The target is a GtrA-like protein domain-containing protein from Azospirillum.

Target sequence: MSQSRLMSAVEAAANTASGFVLSWLAGMVIYPLIGWPVSAAQNTVVVTAFTIISLLRSFVWRRIFNHIHQKGS

Starting binder sequence: SLRETIRAVRFSRRITRIIRAITVAFIEENEDDEGMAQDVEDARELVVEFDALLFVLGPMQDTLERLLAIEEAFGGGAGANNN

In silico complex, binder last:
């Protein structure tokens, strides 16, 4: 039974979900502490944008790195 | 405000769904191409990651909408059954 793909998918899902939740909570705490009046609406948009950008950047770099590694070997 | 936060969450869900749909389209176009097999597998993981994000945003929107409904009910006074 090929369980490694399922385990990788579960790890990816957990990492993404926890990353979003922690980043959102951190924003709700950190912004007021440094004196930036950031609303919950603004924090939601920002954390979402960073999460999406991070996921896309990781995907793009994995793809580029894999292609470069294959060609450079 | 609650209303602004709900709009922000709804916008976030909409954008995430659009990008997920593009990723799914990529998978469907290339899933039978052996030269693209690794790229398709990486894209499948990306879909899982977007689904995880939607899994968080969905209940977040539902909770905020429930809180807004409570806020509006109390702001509307006691006589909801006047008509």

All structures and binding effects described here are computed, and none is measured.

## Trial 1: Asp39, Leu53, Met60

Within the binder, Asp39→Ile/Leu53→Phe/Met60→Lys is predicted to decrease affinity sharply. In the starting design, all three sit on helix 2: Asp39 forms a salt bridge with the target's Arg63, Leu53 rests against its Phe20 and Thr51, and Met60 against its Trp24. The variant has no reliable bound structure, so lost charge pairing, crowding and a charge beside an aromatic ring are only possible explanations.

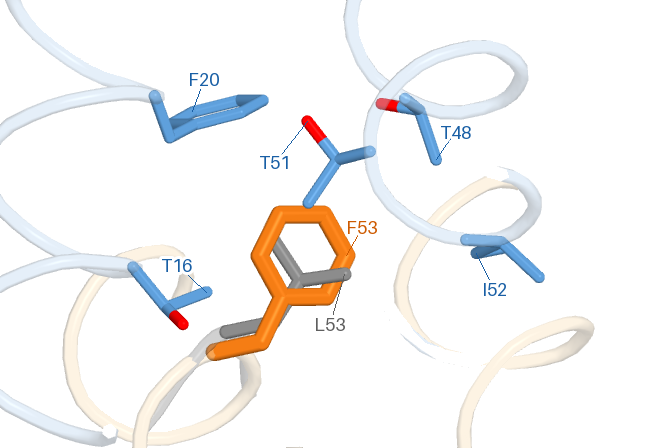
Leu53→Phe near the target's Phe20 and Thr51, with the old side chain gray, the new one orange and target residues blue. Throughout, dashed lines are the polar contacts of just the one model drawn; the discussion ignores those that don't recur across predictions.

## Trial 2: Glu45, Glu49

The predicted binding verdict on Glu45→Met/Glu49→Gln is an improvement. Both helix 2 glutamates lay against the target's Ala12, which offers no partner for a charge. Met45 also reaches the target's Ser8 and Ala9, while Gln49 keeps touching its Leu55 and gains a hydrogen bond to its Thr16. Neutral side chains probably suit this surface better. Both substitutions enter the running best.

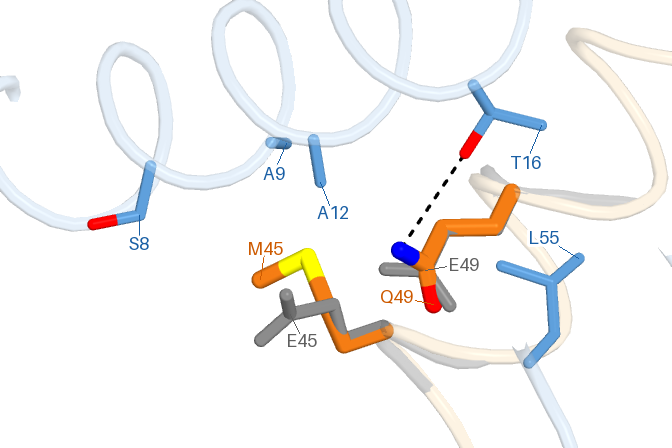
Glu45→Met/Glu49→Gln with the target's Ser8, Ala9, Ala12, Thr16 and Leu55.

## Trial 3: Asp39, Arg44, Gln49

Asp39→Arg/Arg44→Tyr/Gln49→His is likely a major setback, and yields no dependable model of the complex. It puts a positive charge where the binder paired with the target's Arg63, and replaces the amide bonded to its Thr16. Either could matter more than losing Arg44, which only grazed the target's Arg5.

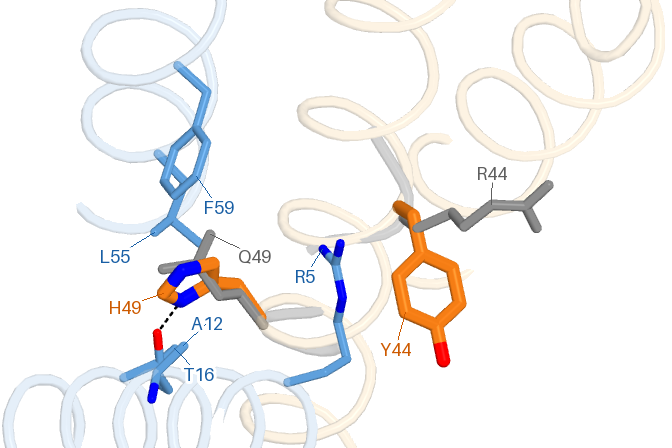
Arg44→Tyr/Gln49→His near the target's Arg5, Ala12, Thr16 and Leu55.

## Trial 4: Val9, Asp39, Leu53

Relative to the running best, Val9→Gln/Asp39→Val/Leu53→Asn greatly reduces predicted binding. No trustworthy complex emerges. The binder's Val9 hardly reached the target's Thr44, so the likelier causes are the missing Asp39 charge and a polar asparagine facing the target's Phe20.

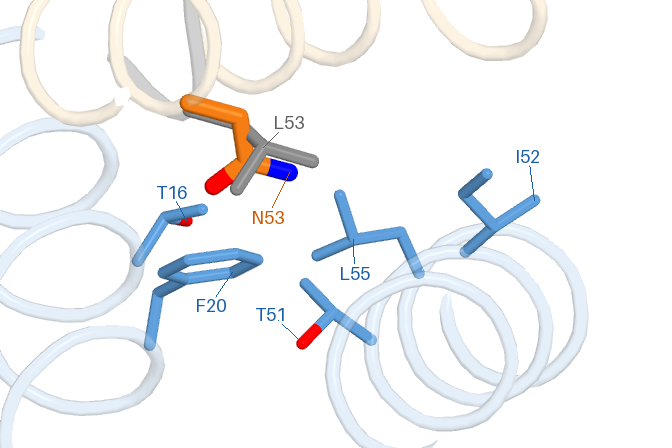
Leu53→Asn near the target's Phe20, Thr51 and Ile52.

## Trial 5: Thr5, Gln38, Asp39

The computed affinity conferred by Thr5→Ser/Gln38→Arg/Asp39→Gly falls far below that of the running best, with no credible binding position. Serine lacks the methyl group of Thr5, which lay against the target's Ala40 and Ala41. The other two substitutions make the binder more positive near the target's arginines, and glycine may also loosen helix 2.

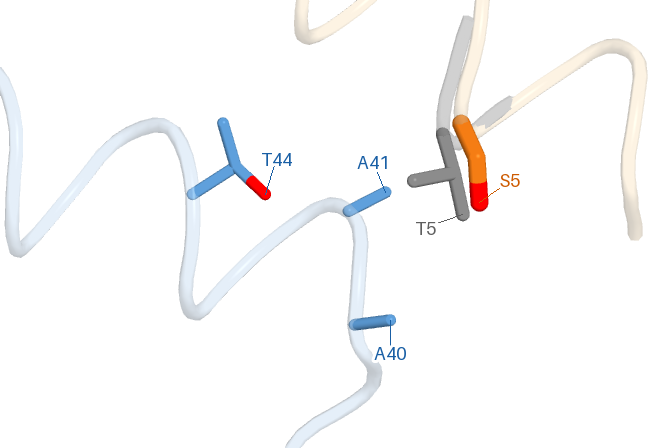
Thr5→Ser near the target's Ala40, Ala41 and Thr44.

## Trial 6: Glu4, Thr5, Leu53

Glu4→Lys/Thr5→Ile/Leu53→Met is expected to reduce affinity. Binder position 4 stays peripheral, Ile5 keeps the threonine's partners, and Met53 adds the target's Thr48 and Ile52 to those of leucine. However, the binder's Ala8 loses the target's Thr44, and its Asp42 loses the target's Arg62. A side chain that reaches further does not guarantee a better overall fit.

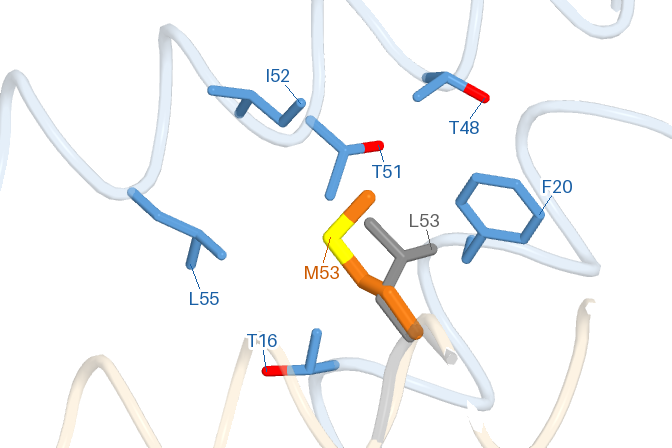
Leu53→Met with the target's Phe20, Thr48, Thr51 and Ile52.

## Trial 7: Ala8, Ile19, Gln49

Within the binder, Ala8→Gly/Ile19→Ala/Gln49→Lys causes a large predicted drop in affinity. The smaller helix 1 residues largely lose hold of the target's Ala41, Thr44 and Ile52. Lys49 keeps the glutamine's neighbours but not its hydrogen bond to the target's Thr16. New contacts from the binder's Val9, Phe11 and Ile15 apparently cannot compensate.

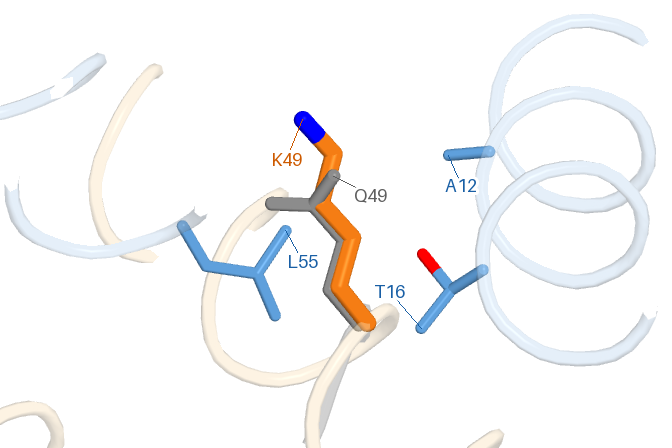
Gln49→Lys with the target's Ala12, Thr16 and Leu55.

## Trial 8: Met36, Gln49

For Met36→Glu/Gln49→Gly, the computed verdict is weaker binding. Binder position 36 lies in a loop and makes no lasting target contact either way. Gly49 is the likelier cause, since it gives up the hydrogen bond and scarcely reaches the target's Thr16 and Leu55. The binder's Met45 also loses the target's Ala12.

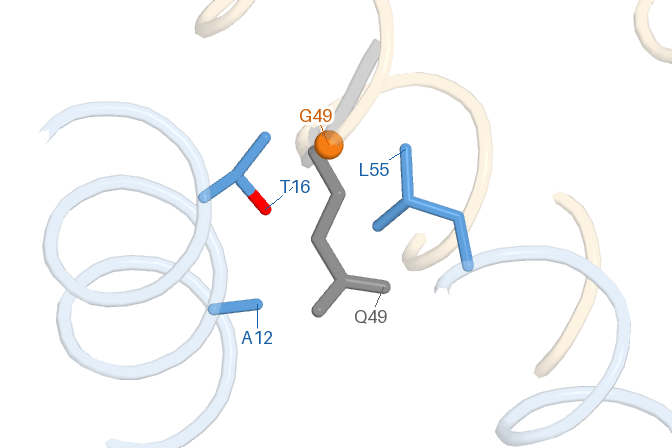
Gln49→Gly near the target's Ala12, Thr16 and Leu55.

## Trial 9: Ser12, Leu53

Ser12→Ala/Leu53→Ile is likely a wash. The binder's Ala12 still touches the target's Thr48, without serine's hydrogen bond. Ile53 holds the target's Phe20 and Thr51 and adds its Thr16. Both substitutions may be tolerated, or a gain may offset a loss. Neither is kept.

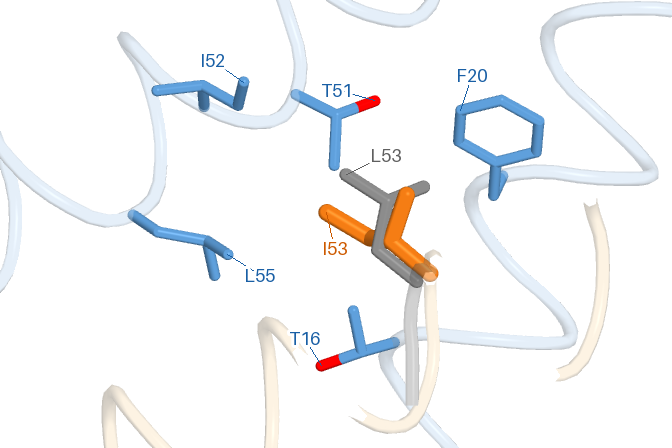
Leu53→Ile with the target's Thr16, Phe20 and Thr51.

## Trial 10: Glu4, Ile15, Leu57

Compared with the running best, Glu4→Tyr/Ile15→Leu/Leu57→Ile lowers modelled binding. In the binder, Tyr4 remains marginal, Leu15 sits more firmly on the target's Ile52, and Ile57 retains its Phe20. The binder's Ala8 loses the target's Thr44, but that also happens in trial 9, so the contacts leave this result unexplained.

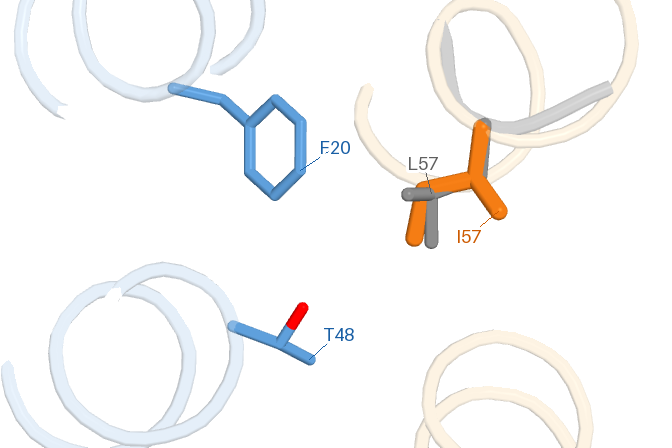
Leu57→Ile with the target's Phe20 and Thr48.

## Trial 11: Ile19, Arg44, Phe50, Leu53

The affinity predicted for Ile19→Leu/Arg44→Lys/Phe50→Tyr/Leu53→Ala trails the running best by a wide margin, and the binder cannot be placed reliably. The first two substitutions are conservative. Ala53 may leave a hollow beside the target's Phe20, while Tyr50 brings a hydroxyl toward its nonpolar Ile52 and Leu55.

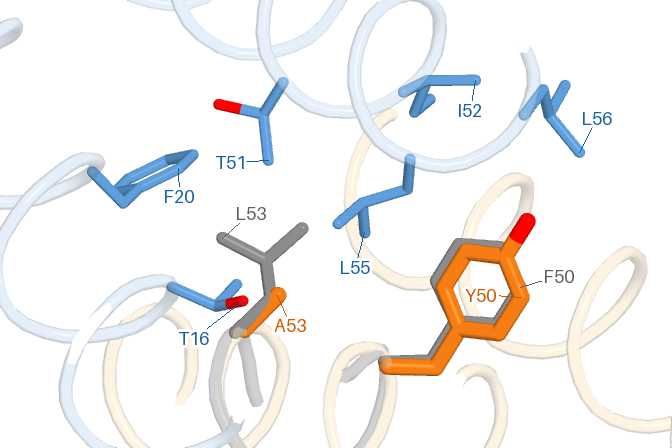
Phe50→Tyr/Leu53→Ala near the target's Phe20, Thr51, Ile52 and Leu55.

## Trial 12: Gln38, Phe50

Gln38→Arg/Phe50→Tyr reduces computed affinity. The binder's Gln38 only brushed the target's Asn66, whereas Arg38 approaches its Arg62 and is probably repelled. Tyr50 keeps the target's Leu55 but loses its Ile52. Either substitution could account for the decline.

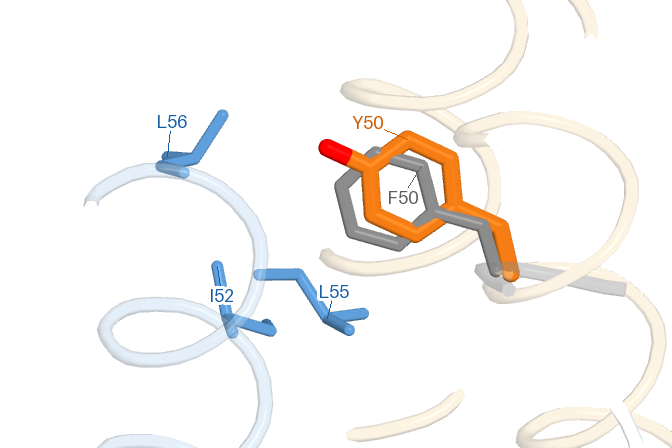
Phe50→Tyr with the target's Ile52, Leu55 and Leu56.

## Trial 13: Ile19, Pro59, Gln61

Within the binder, Ile19→Pro/Pro59→Arg/Gln61→Glu increases predicted affinity. Pro19 nearly loses the target's Ile52, and binder positions 59 and 61 have no stable target contact before or after. Elsewhere, the binder's Phe11 gains the target's Val45 and its Phe50 gains Leu56, while contacts with the target's Thr44 and Val21 disappear. Proline disrupts helical hydrogen bonding, so removing one from helix 2 and adding one to helix 1 may reseat the binder. All three substitutions are carried forward.

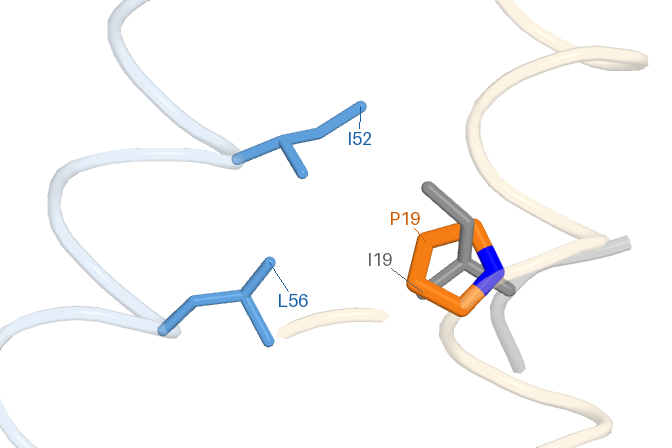
Ile19→Pro near the target's Ile52 and Leu56.

## Trial 14: Ser12, Thr16, Met45, Gln49

The predicted verdict on Ser12→Leu/Thr16→Ile/Met45→Gln/Gln49→Asn is much weaker binding, with no convincing complex. In the binder, Leu12 cannot make serine's hydrogen bond to the target's Thr48, and Ile16 adds bulk nearby. Gln45 is more polar than methionine, and Asn49 may be too short to bond with the target's Thr16.

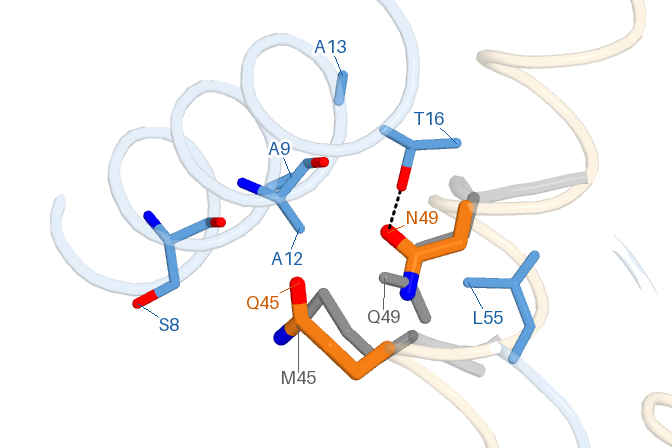
Met45→Gln/Gln49→Asn near the target's Ser8, Ala9, Ala12 and Thr16.

## Trial 15: Gly35, Glu41, Leu46

Gly35→Asn/Glu41→Arg/Leu46→Phe is likely a severe setback. The binder's loop position 35 stays clear of the target, but Arg41 breaks the salt bridge with the target's Arg5. Phe46 trades the target's Leu55 for Ser58. The binder's Asp42 and Ala43 lose the target's Phe59, and its Phe50 loses Ile52, suggesting that the larger ring or the reversed charge displaces helix 2.

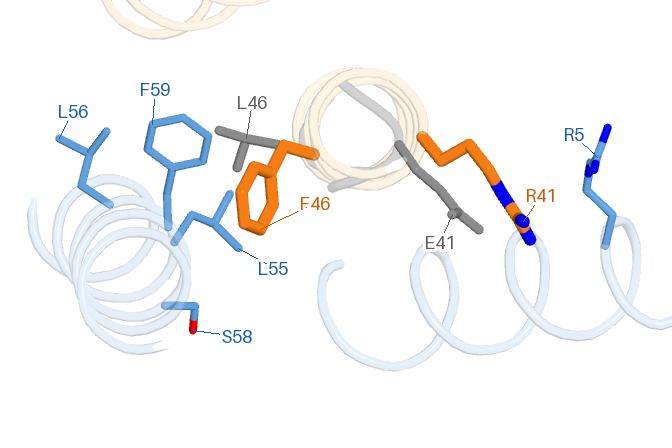
Glu41→Arg/Leu46→Phe with the target's Arg5, Leu55, Ser58 and Phe59.

## Trial 16: Glu4, Thr23, Gln38, Thr63

Relative to the running best, Glu4→Asn/Thr23→Val/Gln38→Glu/Thr63→Leu improves predicted binding. The contacts explain little: the binder's Asn4 skims the target's Ala41, Glu38 skims its Asn66 and Gln70, and Val23 and Leu63 make no sustained target contact. Glu38 might complement the nearby target arginines, though no salt bridge appears. All four substitutions are kept.

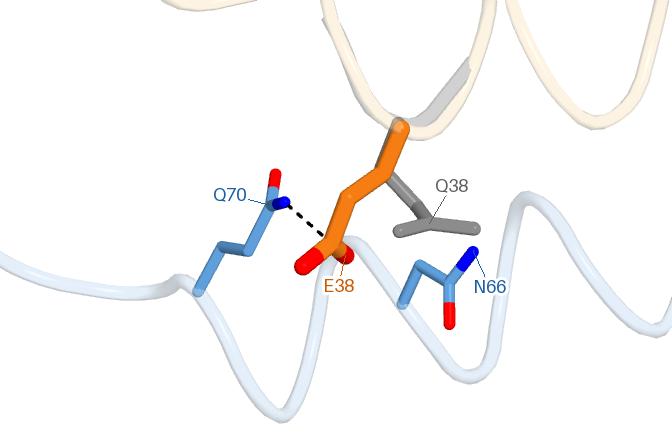
Gln38→Glu near the target's Asn66 and Gln70.

## Trial 17: Glu38, Gln49

The expected affinity with Glu38→Gln/Gln49→Leu lies far below that of the running best. The binder's Leu49 still meets the target's Ala12 and Leu55 but loses Thr16 entirely. Contacts from the binder to the target's Ala41 and Ala9 also go. Because Gln38 merely restores an earlier, peripheral residue, the lost hydrogen bond is the stronger suspect.

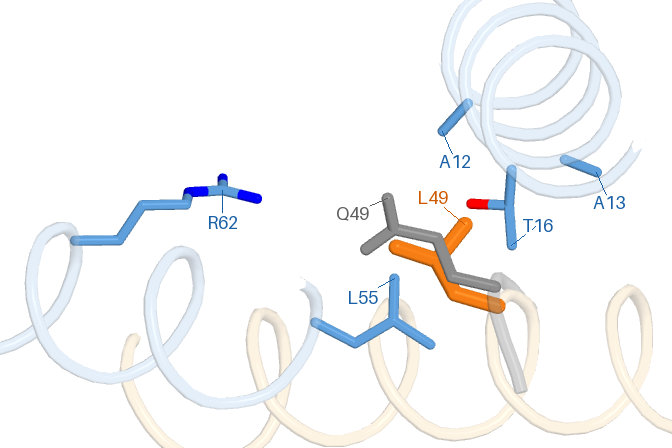
Gln49→Leu with the target's Ala12, Thr16 and Leu55.

## Trial 18: Thr16, Glu38

Thr16→Asp/Glu38→Thr is predicted to reduce affinity. The binder's Asp16 puts a charge near the target's nonpolar Ile52, while Thr38 removes one near its arginines. Both may be unfavorable, although these contacts are faint and the binder's Asp39 regains contact with the target's Arg63.

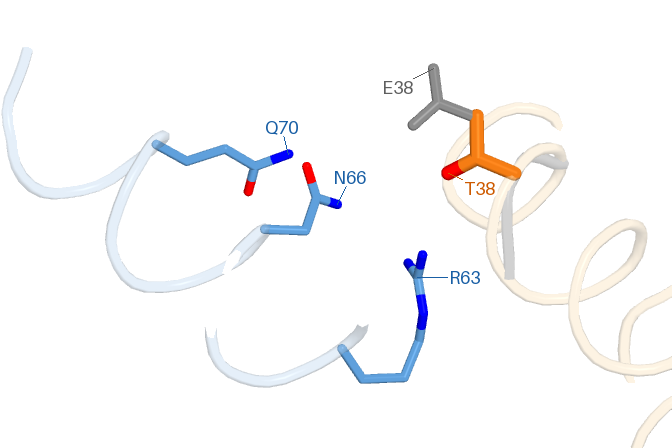
Glu38→Thr near the target's Arg63, Asn66 and Gln70.

## The best design

The overall best comes from trial 16 and includes the substitutions of trials 2 and 13. Its interface is confidently modelled, and it is predicted to bind far better than the starting design.

Final binder sequence: SLRNTIRAVRFSRRITRIPRAIVVAFIEENEDDEGMAEDVEDARMLVVQFDALLFVLGRMEDLLERLLAIEEAFGGGAGANNN

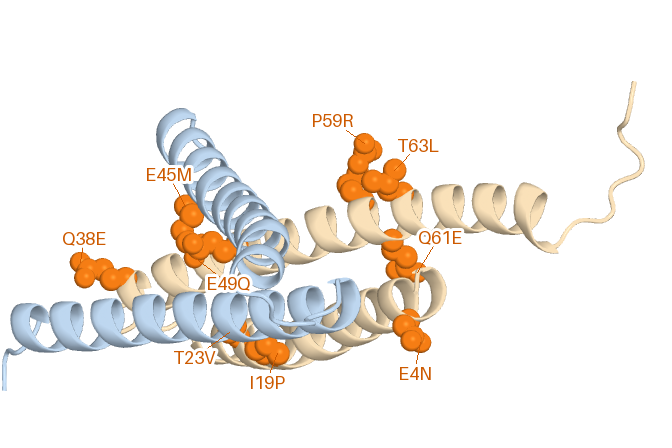
The final complex, with the target pale blue, the binder pale orange and side chains that differ from the start as orange spheres.

## What this target wants

The predictions favor a largely nonpolar face on binder helix 2. Met45, Val48 and Ala52 cover the target's small residues from Ser8 to Thr16. Leu46 and Phe50 meet its Ile52, Leu55, Leu56 and Phe59, while Leu53, Val56, Leu57 and Met60 surround its Phe20, with Met60 reaching Trp24. Binder position 53 appears to suit leucine or isoleucine. On helix 1, Thr5, Ala8, Phe11 and Ser12 follow the target from Ala40 to Thr48.

Within this face, the predictions favor glutamine at binder position 49, hydrogen-bonded to the target's Thr16: every variant replacing it fares worse. At the edge they favor acids, with the binder's Glu41 and Asp42 pairing with the target's Arg5 and Arg62. Asp39 also seems worth keeping, although its salt bridge is absent from the final model.

The predictions disfavor positive charges at binder positions 38, 39 and 41, glycine at contact positions, larger rings at 46 and 50, and tiny, polar or aromatic residues at 53. Every trial changes several residues, so these preferences are inferred from combinations.